# Reading a Binder Interface on Limonene-1,2-Epoxide Hydrolase

One arginine stands out on this face of the target: a positive charge on a helix whose neighbours are mostly greasy. A binder here has to satisfy that charge and cover the oily surface around it. The target is limonene-1,2-epoxide hydrolase from Vibrionaceae, and the binder is a 70-residue minibinder built largely from three helices.

The structures, and every call on whether a substitution helps, hurts or leaves binding alone, come from computation, not from experiment.

Target sequence: MIQASTPSQNDALERFISVYRSLHKDNLHSLDTVYSEDVVFEDPAHRIEGYGNLSRYFEAMYANVTDCRFDIHDHAVNGDVAFISWTMTLSHPKLDGGAQRAVQGCSRLVLKEGRVVMHRDYFDLGEMLYEALPVLGSAVRMIKKRLGQ
Starting binder sequence: MLEAVRRELYANGFSDYEVGVLMYYLERAFRTMDALDENEGGDKRYIRELYRRLAYASAMLIANLIPFLQ

In silico complex, binder last:
Amino acid sequence: MIQASTPSQNDALERFISVYRSLHKDNLHSLDTVYSEDVVFEDPAHRIEGYGNLSRYFEAMYANVTDCRFDIHDHAVNGDVAFISWTMTLSHPKLDGGAQRAVQGCSRLVLKEGRVVMHRDYFDLGEMLYEALPVLGSAVRMIKKRLGQ
Amino acid sequence: MLEAVRRELYANGFSDYEVGVLMYYLERAFRTMDALDENEGGDKRYIRELYRRLAYASAMLIANLIPFLQ
């Protein structure tokens, strides 16, 4: 069932998108306008609770890459829940000699009182590995195929 | 394939430790796939256990890869 979003939810989503479109290592503090203090963030490998921990996670992530940007594509809102599709473009010294890579993904957000209280990222690690570490990526693909994934 | 992966990891600046961890789980996954091939059409309970082992090795490989990229 589709539920109409509220003005506060629309404002929170617009702020999320706006901040992420301009996000880079020198303006990570902008995230404090986006997330609640008690936010829960998840990605395929991490679960992070609390904005303080999340802020440190982003600082560490951006410290280790030469460039990291998000291109935000589509979004949809149903009540308190939003989904956003994006492409993340990044460079990392251990990935293809520092070459720029693109990873497609999606975020599920739970919005409350003008803030993001839950953020889960979905992206295909195999896609990233295949382009950056093609031999390892091929091995991972073989395993996933055997698992039916 | 395993030696090609090892060479690729070293060529991309992974340490001996990082390579060892990643190759350990990759080798376990490949041995489990070999066991699945050898047991094709065999005991269904054992085959399900082999799939559990393969899934675990795959998950551990990926979980250990991400921190090494950061």

The arginine is the target's R146. In the starting design, binder D37 forms a salt bridge with it. Nearby, binder F30 lies against target A139, M142 and I143. At another edge, the side chain of binder E8 hydrogen-bonds to the backbone of target V135 and L136. Each mutant below is built from the best design so far, and its substitutions are kept only if it is predicted to bind better.

## 1. Positions 8, 12, 26 and 65

Problem: How would you characterise the impact of E to D at position 8, N to K at position 12, L to Y at position 26 and L to Q at position 65 on the bound state?

Solution: The bound state is predicted to be strongly destabilised, so none of the four is kept. Before the change, E8 in helix 1 holds the backbone of target V135 and L136, N12 packs against L133, L26 in helix 2 covers A139, and L65 in helix 3 covers L129 and L136. The mutant gives no trustworthy bound arrangement. D keeps the charge of E but is shorter, which may cost reach; the four effects cannot be separated.

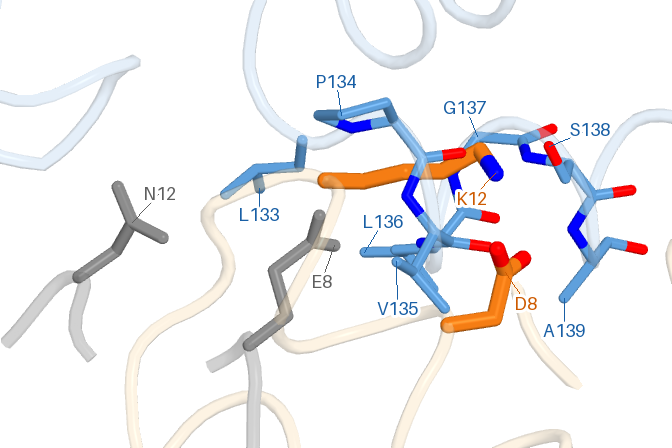
Close-up of E to D at position 8 and N to K at position 12, laid onto the earlier design's pose, with old side chains gray, new ones orange and target residues, including L133, P134, V135 and L136, blue. In every panel, a dashed line is a polar contact in that particular model; the text follows the consensus of the predictions, so the two can differ.

## 2. Position 8 alone

Problem: How is the thermodynamic favourability of binding affected by E to L at position 8?

Solution: It is predicted to go down, and by a large margin; E8 stays. In the best design so far, E8 packs on target L133, P134 and V135 while its side chain hydrogen-bonds to the backbone of V135 and L136. With L, the model finds no dependable pose. L is greasy and has no polar group to make those hydrogen bonds, which probably explains the fall. Here the substitution stands alone, so the drop belongs to it.

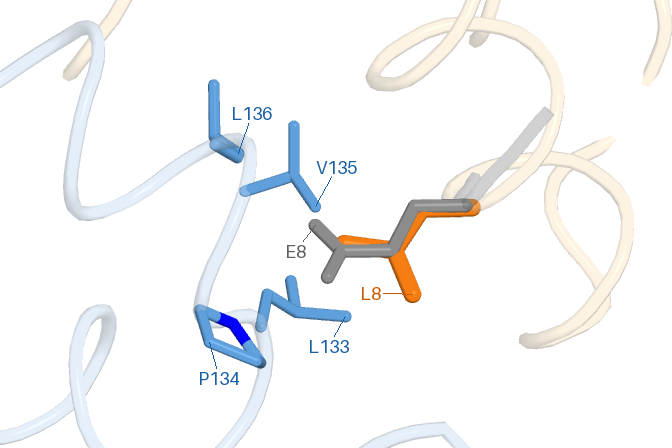
Close-up of E to L at position 8, laid onto the earlier design's pose, with target L133, P134, V135 and L136.

## 3. Positions 33 and 34

Problem: Give a verdict on M to A at position 33 with D to E at position 34: tighter, looser, or same binding?

Solution: Looser, by prediction, and the best design so far is unchanged. Both residues sit in helix 2. M33 packs on target I143 and R146, and its backbone hydrogen-bonds to R146; D34 has no steady contact. The mutant's pose is too uncertain to read. A is much smaller than M and may cover less surface, but the pair does not show which substitution matters.

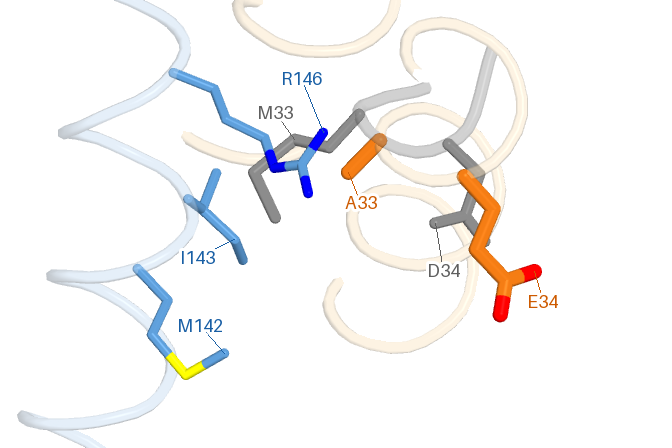
Close-up of M to A at position 33 and D to E at position 34, with target M142, I143 and R146.

## 4. Positions 5, 12, 25 and 70

Problem: How would you characterise the impact of V to I at position 5, N to A at position 12, Y to F at position 25 and Q to R at position 70 on the bound state?

Solution: The bound state is predicted to be heavily destabilised, and all four are dropped. V5 packs on target V135 and L136, and N12 on L133, both from helix 1. Y25 in helix 2 has no steady contact, and Q70, in the end loop, only grazes Y57, N64 and H92. No reliable pose emerges for the mutant, so the contacts cannot say which substitution does the damage.

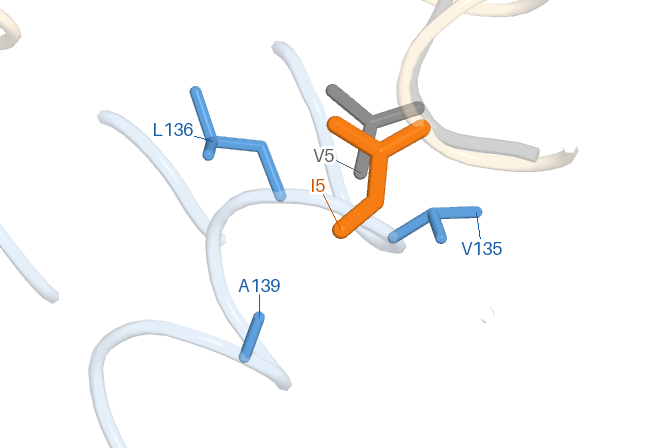
Close-up of V to I at position 5, with target V135, L136 and A139.

## 5. Position 30

Problem: How is the thermodynamic favourability of binding affected by F to Y at position 30?

Solution: It is predicted to be essentially unaffected, and F30 stays. This helix 2 residue packs on target A139, M142 and I143, and Y touches the same three. Elsewhere, binder M1 loses its packing on M142. Y keeps the aromatic ring and adds one hydroxyl, so the likely reading is that the ring does most of the work.

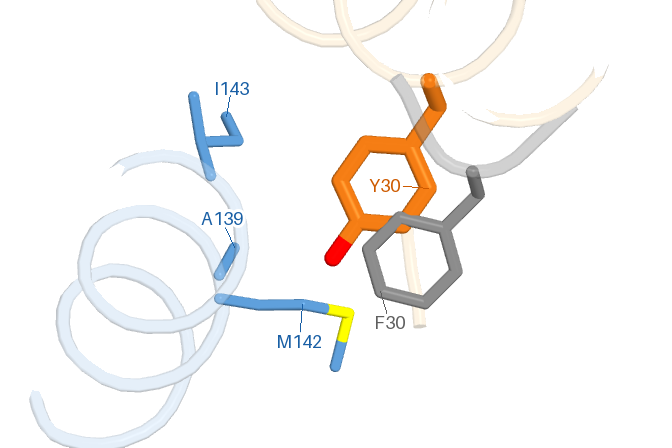
Close-up of F to Y at position 30, with target A139, M142 and I143.

## 6. Positions 29, 51, 58 and 66

Problem: Give a verdict on A to M at position 29, Y to K at position 51, S to E at position 58 and I to A at position 66: tighter, looser, or same binding?

Solution: Tighter, by prediction, so all four carry forward. In helix 3, S58 only brushes target I143 and L147; E58 hydrogen-bonds to Y130 and forms a salt bridge with K144. M29 still packs on I143, K51 moves from R146 to L147, and A66 keeps only light contact with L125 and L129. Binder D34 also gains a salt bridge with R146, while L36 and L54 lose their packing there. The new pairings of opposite charge plausibly help, but the four came together and no single one earns the credit.

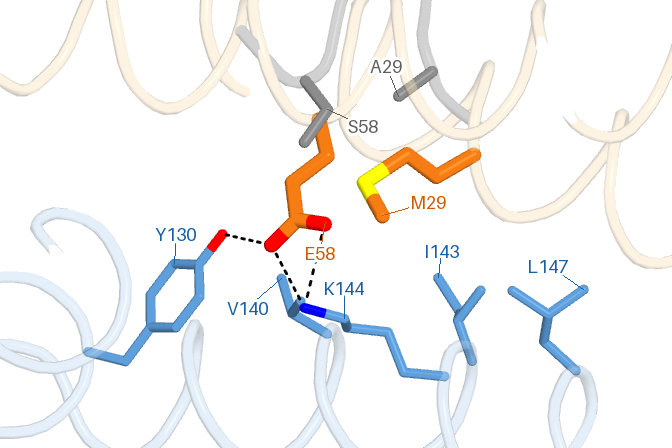
Close-up of S to E at position 58 and A to M at position 29, with target Y130, V140, I143, K144 and L147.

## 7. Positions 8, 26, 51 and 58

Problem: How would you characterise the impact of E to Y at position 8, L to Q at position 26, K to Y at position 51 and E to M at position 58 on the bound state?

Solution: The bound state is predicted to be severely destabilised; the best design so far stands. At stake are E8's hydrogen bonds to the backbone of target V135 and L136, L26's packing on L136 and A139, K51's packing on L147, and E58's links to Y130 and K144. The mutant has no believable pose. Two negative charges vanish at once, which may weigh heavily, though the group does not isolate them.

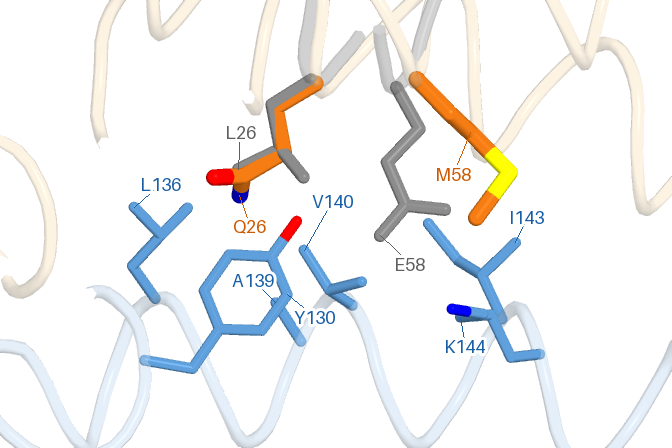
Close-up of E to M at position 58 and L to Q at position 26, laid onto the earlier design's pose, with target Y130, L136, A139, V140, I143 and K144.

## 8. Positions 24, 26, 29 and 32

Problem: How is the thermodynamic favourability of binding affected by Y to F at position 24, L to A at position 26, M to A at position 29 and T to I at position 32?

Solution: It is predicted to go down, so none is kept. All four lie in helix 2. A26 loses the steady packing that L26 has on target L136 and A139, whereas A29 still touches I143; positions 24 and 32 have no steady contact before or after. The D34 salt bridge with R146 also disappears, and K51 now sits near that like charge. The smaller side chain at 26 probably leaves greasy surface uncovered, but the substitutions are not separable.

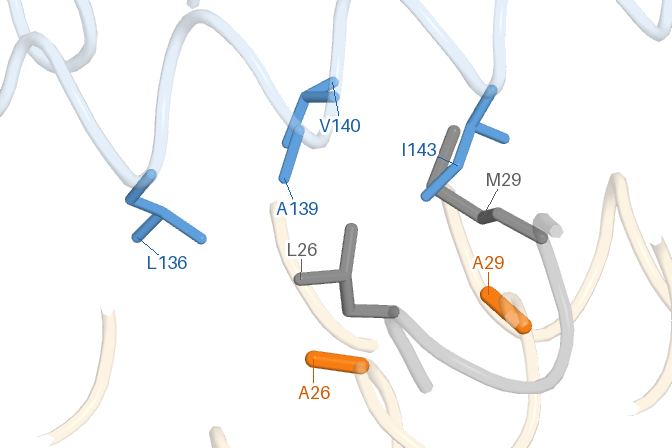
Close-up of L to A at position 26 and M to A at position 29, with target L136, A139, V140 and I143.

## 9. Positions 8, 33, 58 and 69

Problem: Give a verdict on E to D at position 8, M to L at position 33, E to G at position 58 and L to R at position 69: tighter, looser, or same binding?

Solution: Much looser, by prediction, and nothing is carried over. Before the change, E8 holds the backbone of target V135 and L136, M33 packs on I143, R146 and L147, E58 pairs with K144, and L69, near the end of helix 3, packs on L95, M128 and L129. The mutant cannot be placed with confidence. R brings a charge to a spot where L meets greasy neighbours, a plausible cost among several.

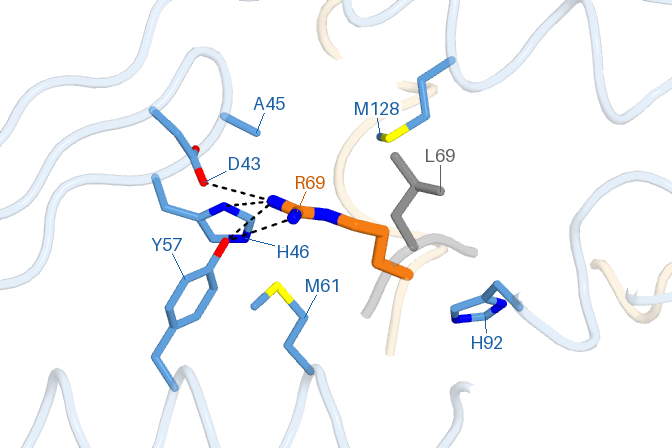
Close-up of L to R at position 69, with target residues including D43, H46, Y57, H92 and M128.

## 10. Position 14

Problem: How would you characterise the impact of F to Y at position 14 on the bound state?

Solution: The bound state is predicted to be stabilised, and Y14 joins the best design so far. The residue sits in the loop between helices 1 and 2. F14 packs on target L133; Y14 packs on K94 instead. Binder E18 gains a salt bridge with K94, A66 packs on L129 and F68 on N64, while E8, L54 and L69 each lose a contact. Y is aromatic but more polar than F, which may suit a spot beside a lysine.

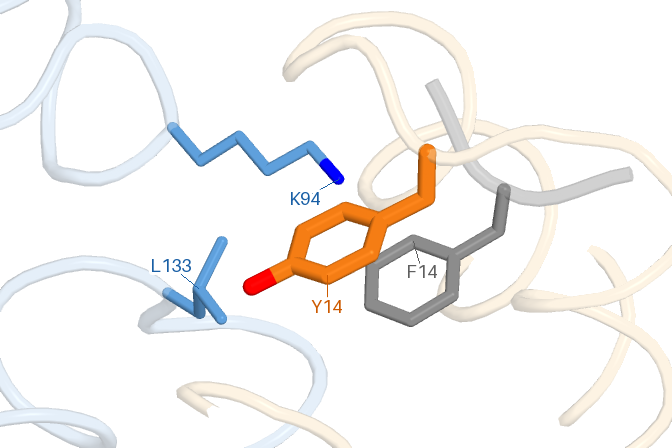
Close-up of F to Y at position 14, with target K94 and L133.

## 11. Positions 8 and 61

Problem: How is the thermodynamic favourability of binding affected by E to N at position 8 and L to A at position 61?

Solution: It is predicted to go down sharply, and both are set aside. E8 packs on target L133 and V135 and hydrogen-bonds to the backbone of V135 and L136. L61 in helix 3 makes only light contact with Y130, L136 and V140. The mutant yields no pose worth trusting. N is polar but shorter than E and uncharged, so it may not replace E's grip; the share due to position 61 is unknown.

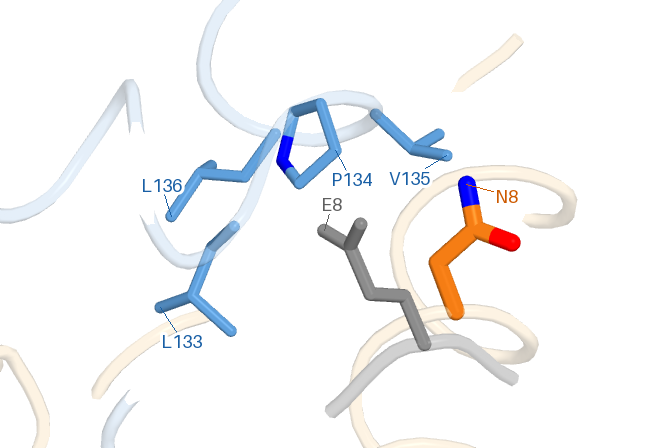
Close-up of E to N at position 8, laid onto the earlier design's pose, with target L133, P134, V135 and L136.

## 12. Positions 1, 29, 34 and 61

Problem: Give a verdict on M to Q at position 1, M to K at position 29, D to N at position 34 and L to F at position 61: tighter, looser, or same binding?

Solution: Far looser, by prediction; the best design so far is untouched. Q1 still packs on target A139, and F61 gains packing on L136. But K29 gives up I143 for a faint touch on Y130, N34 has a hydrogen bond to R146 where D34 has a salt bridge, and D37 loses its own salt bridge with R146. Less negative charge facing R146 is a likely contributor, though the four arrive together.

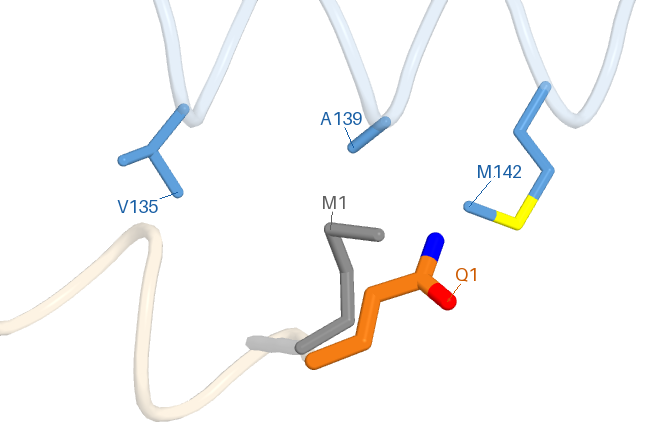
Close-up of M to Q at position 1, with target V135, A139 and M142.

## 13. Position 30, in the current design

Problem: How would you characterise the impact of F to Y at position 30 on the bound state, now that the surrounding design has changed?

Solution: The bound state is predicted to be all but unaltered, and F30 is retained. F30 packs on target A139 and I143; Y30 keeps I143 but loses steady contact with A139. Both side chains are aromatic and similar in size, which probably accounts for the small difference.

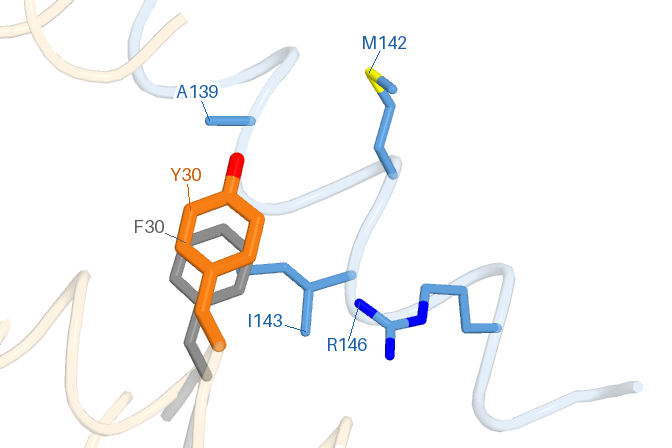
Close-up of F to Y at position 30, with target A139, M142, I143 and R146.

## 14. Position 36

Problem: How is the thermodynamic favourability of binding affected by L to K at position 36?

Solution: It is predicted to be about the same, so L36 remains. This helix 2 residue only skims target L147, and K36 packs on it more firmly. That extra contact brings no predicted gain. Perhaps the long carbon chain of K covers L147 while its charge offers nothing more here.

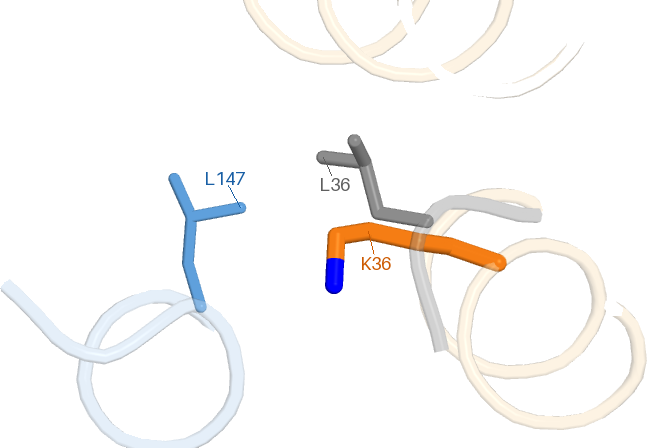
Close-up of L to K at position 36, with target L147.

## 15. Positions 29 and 51

Problem: Give a verdict on M to A at position 29 with K to Y at position 51: tighter, looser, or same binding?

Solution: Looser, by prediction, and M29 and K51 both stay. A29 still packs on target I143, and Y51 lightly touches R146 and L147. The larger changes are elsewhere: L26 loses L136, M33 loses L147, and D34 loses its salt bridge with R146, despite small gains at E8, Y14 and M33. The lost charge pairing may matter most, but the pair leaves each substitution's share open.

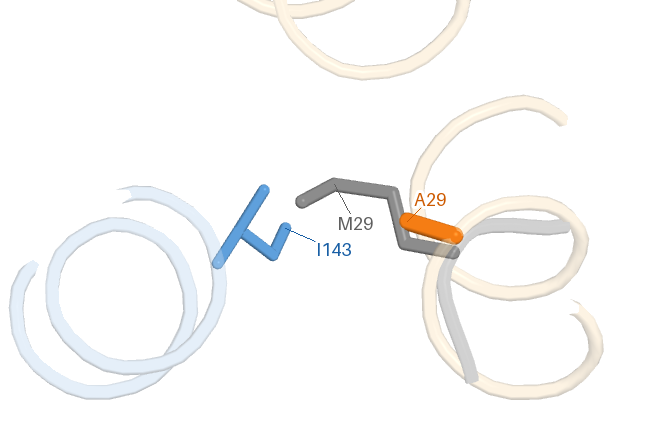
Close-up of M to A at position 29, the old binder laid onto the new pose, with target I143.

## 16. Positions 33 and 67

Problem: How would you characterise the impact of M to A at position 33 and P to A at position 67 on the bound state?

Solution: The bound state is predicted to be greatly stabilised, and both substitutions carry forward. A33 only grazes target I143, R146 and L147, where M33 packs firmly, and position 67 in helix 3 has no steady contact either way. Y14 gains a side-chain hydrogen bond to the backbone of K94 and packing on L133, and L36 packs on L147. L65, A66 and F68 each lose a contact. The smaller side chain at 33 may let the binder settle differently, but the contacts do not fully explain so large a gain, nor divide it between the two.

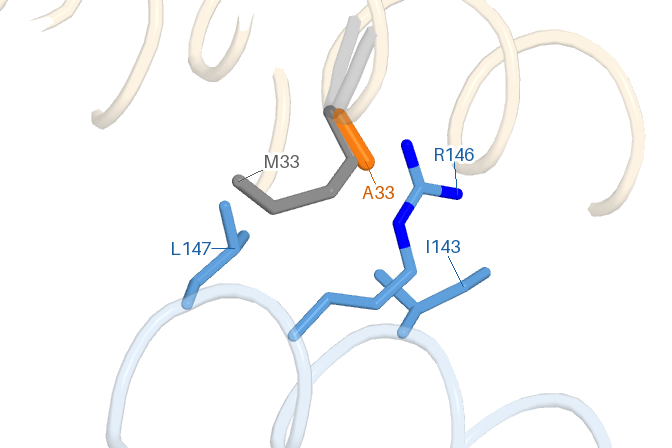
Close-up of M to A at position 33, the old binder laid onto the new pose, with target I143, R146 and L147.

## 17. Positions 26, 29, 30 and 36

Problem: How is the thermodynamic favourability of binding affected by L to F at position 26, M to R at position 29, F to R at position 30 and L to E at position 36?

Solution: It is predicted to go down very steeply, and none is kept. These helix 2 residues cover a greasy strip of the target: L26 on L136 and A139, M29 on V140 and I143, F30 on A139 and I143, and L36 on L147. The mutant has no credible pose. Three new charges in that strip are the probable trouble, although the effects are not isolated.

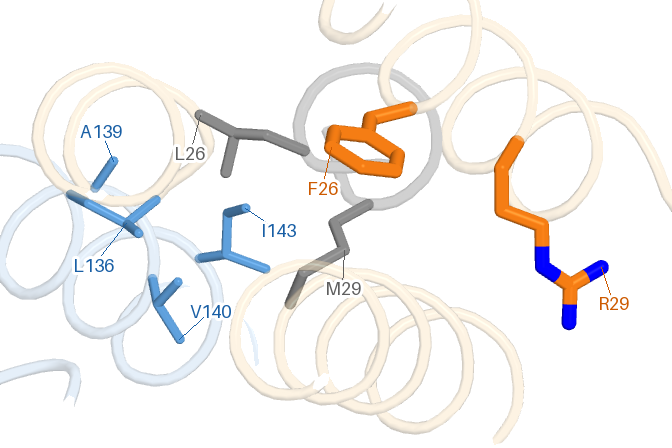
Close-up of M to R at position 29 and L to F at position 26, laid onto the earlier design's pose, with target L136, A139, V140 and I143.

## The overall best design

The best design overall is the mutant with A at positions 33 and 67. It also carries M29, K51, E58, A66 and Y14, and it is predicted to bind far better than the start.

Final binder sequence: MLEAVRRELYANGYSDYEVGVLMYYLERMFRTADALDENEGGDKRYIRELKRRLAYAEAMLIANLAAFLQ

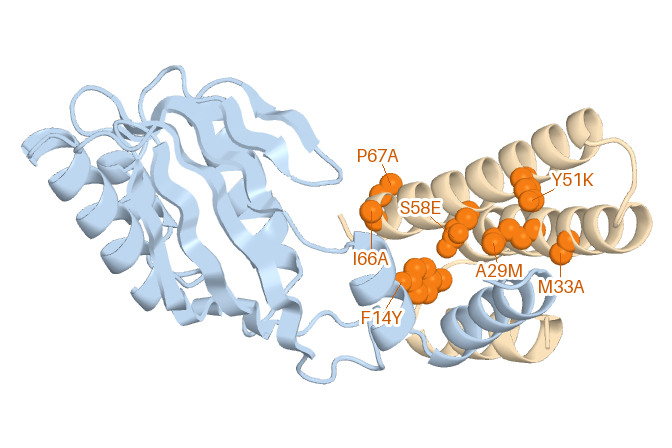
The whole final complex, with the target pale blue, the binder pale orange and the side chains that differ from the start shown as orange spheres.

## What this target wants from a binder

The predictions favor E at position 8, its side chain bonded to the backbone of target V135 and L136. L fails there alone, while D, Y and N fail only in company, so the case against those three is less direct.

Helix 2 should present greasy side chains to target L136, A139, V140 and I143. L26 and M29 fill this role, and every group that replaces either one is predicted to be weaker. Position 30 wants an aromatic ring: F and Y are nearly interchangeable, while R appears only in a failing group. Position 36 tolerates L or K. Position 33 is ambiguous, since A appears in both a weaker pair and a much stronger one.

Charge belongs at the edges. In the final model, D34 and D37 face target R146, E58 faces K144, and E18 faces K94. Y at position 14 is favored over F on direct evidence, and it now bonds to the backbone of K94. N12 likewise reaches the backbone of D96 and G97, and L69 packs on H92, K94 and L95.

What to avoid, on these predictions, is losing E8, placing charge in the greasy strip, or removing the negative charges that face the target's lysines and arginine. Except at position 8, those warnings rest on substitutions made in groups, so they are best treated as strong suggestions to test one at a time.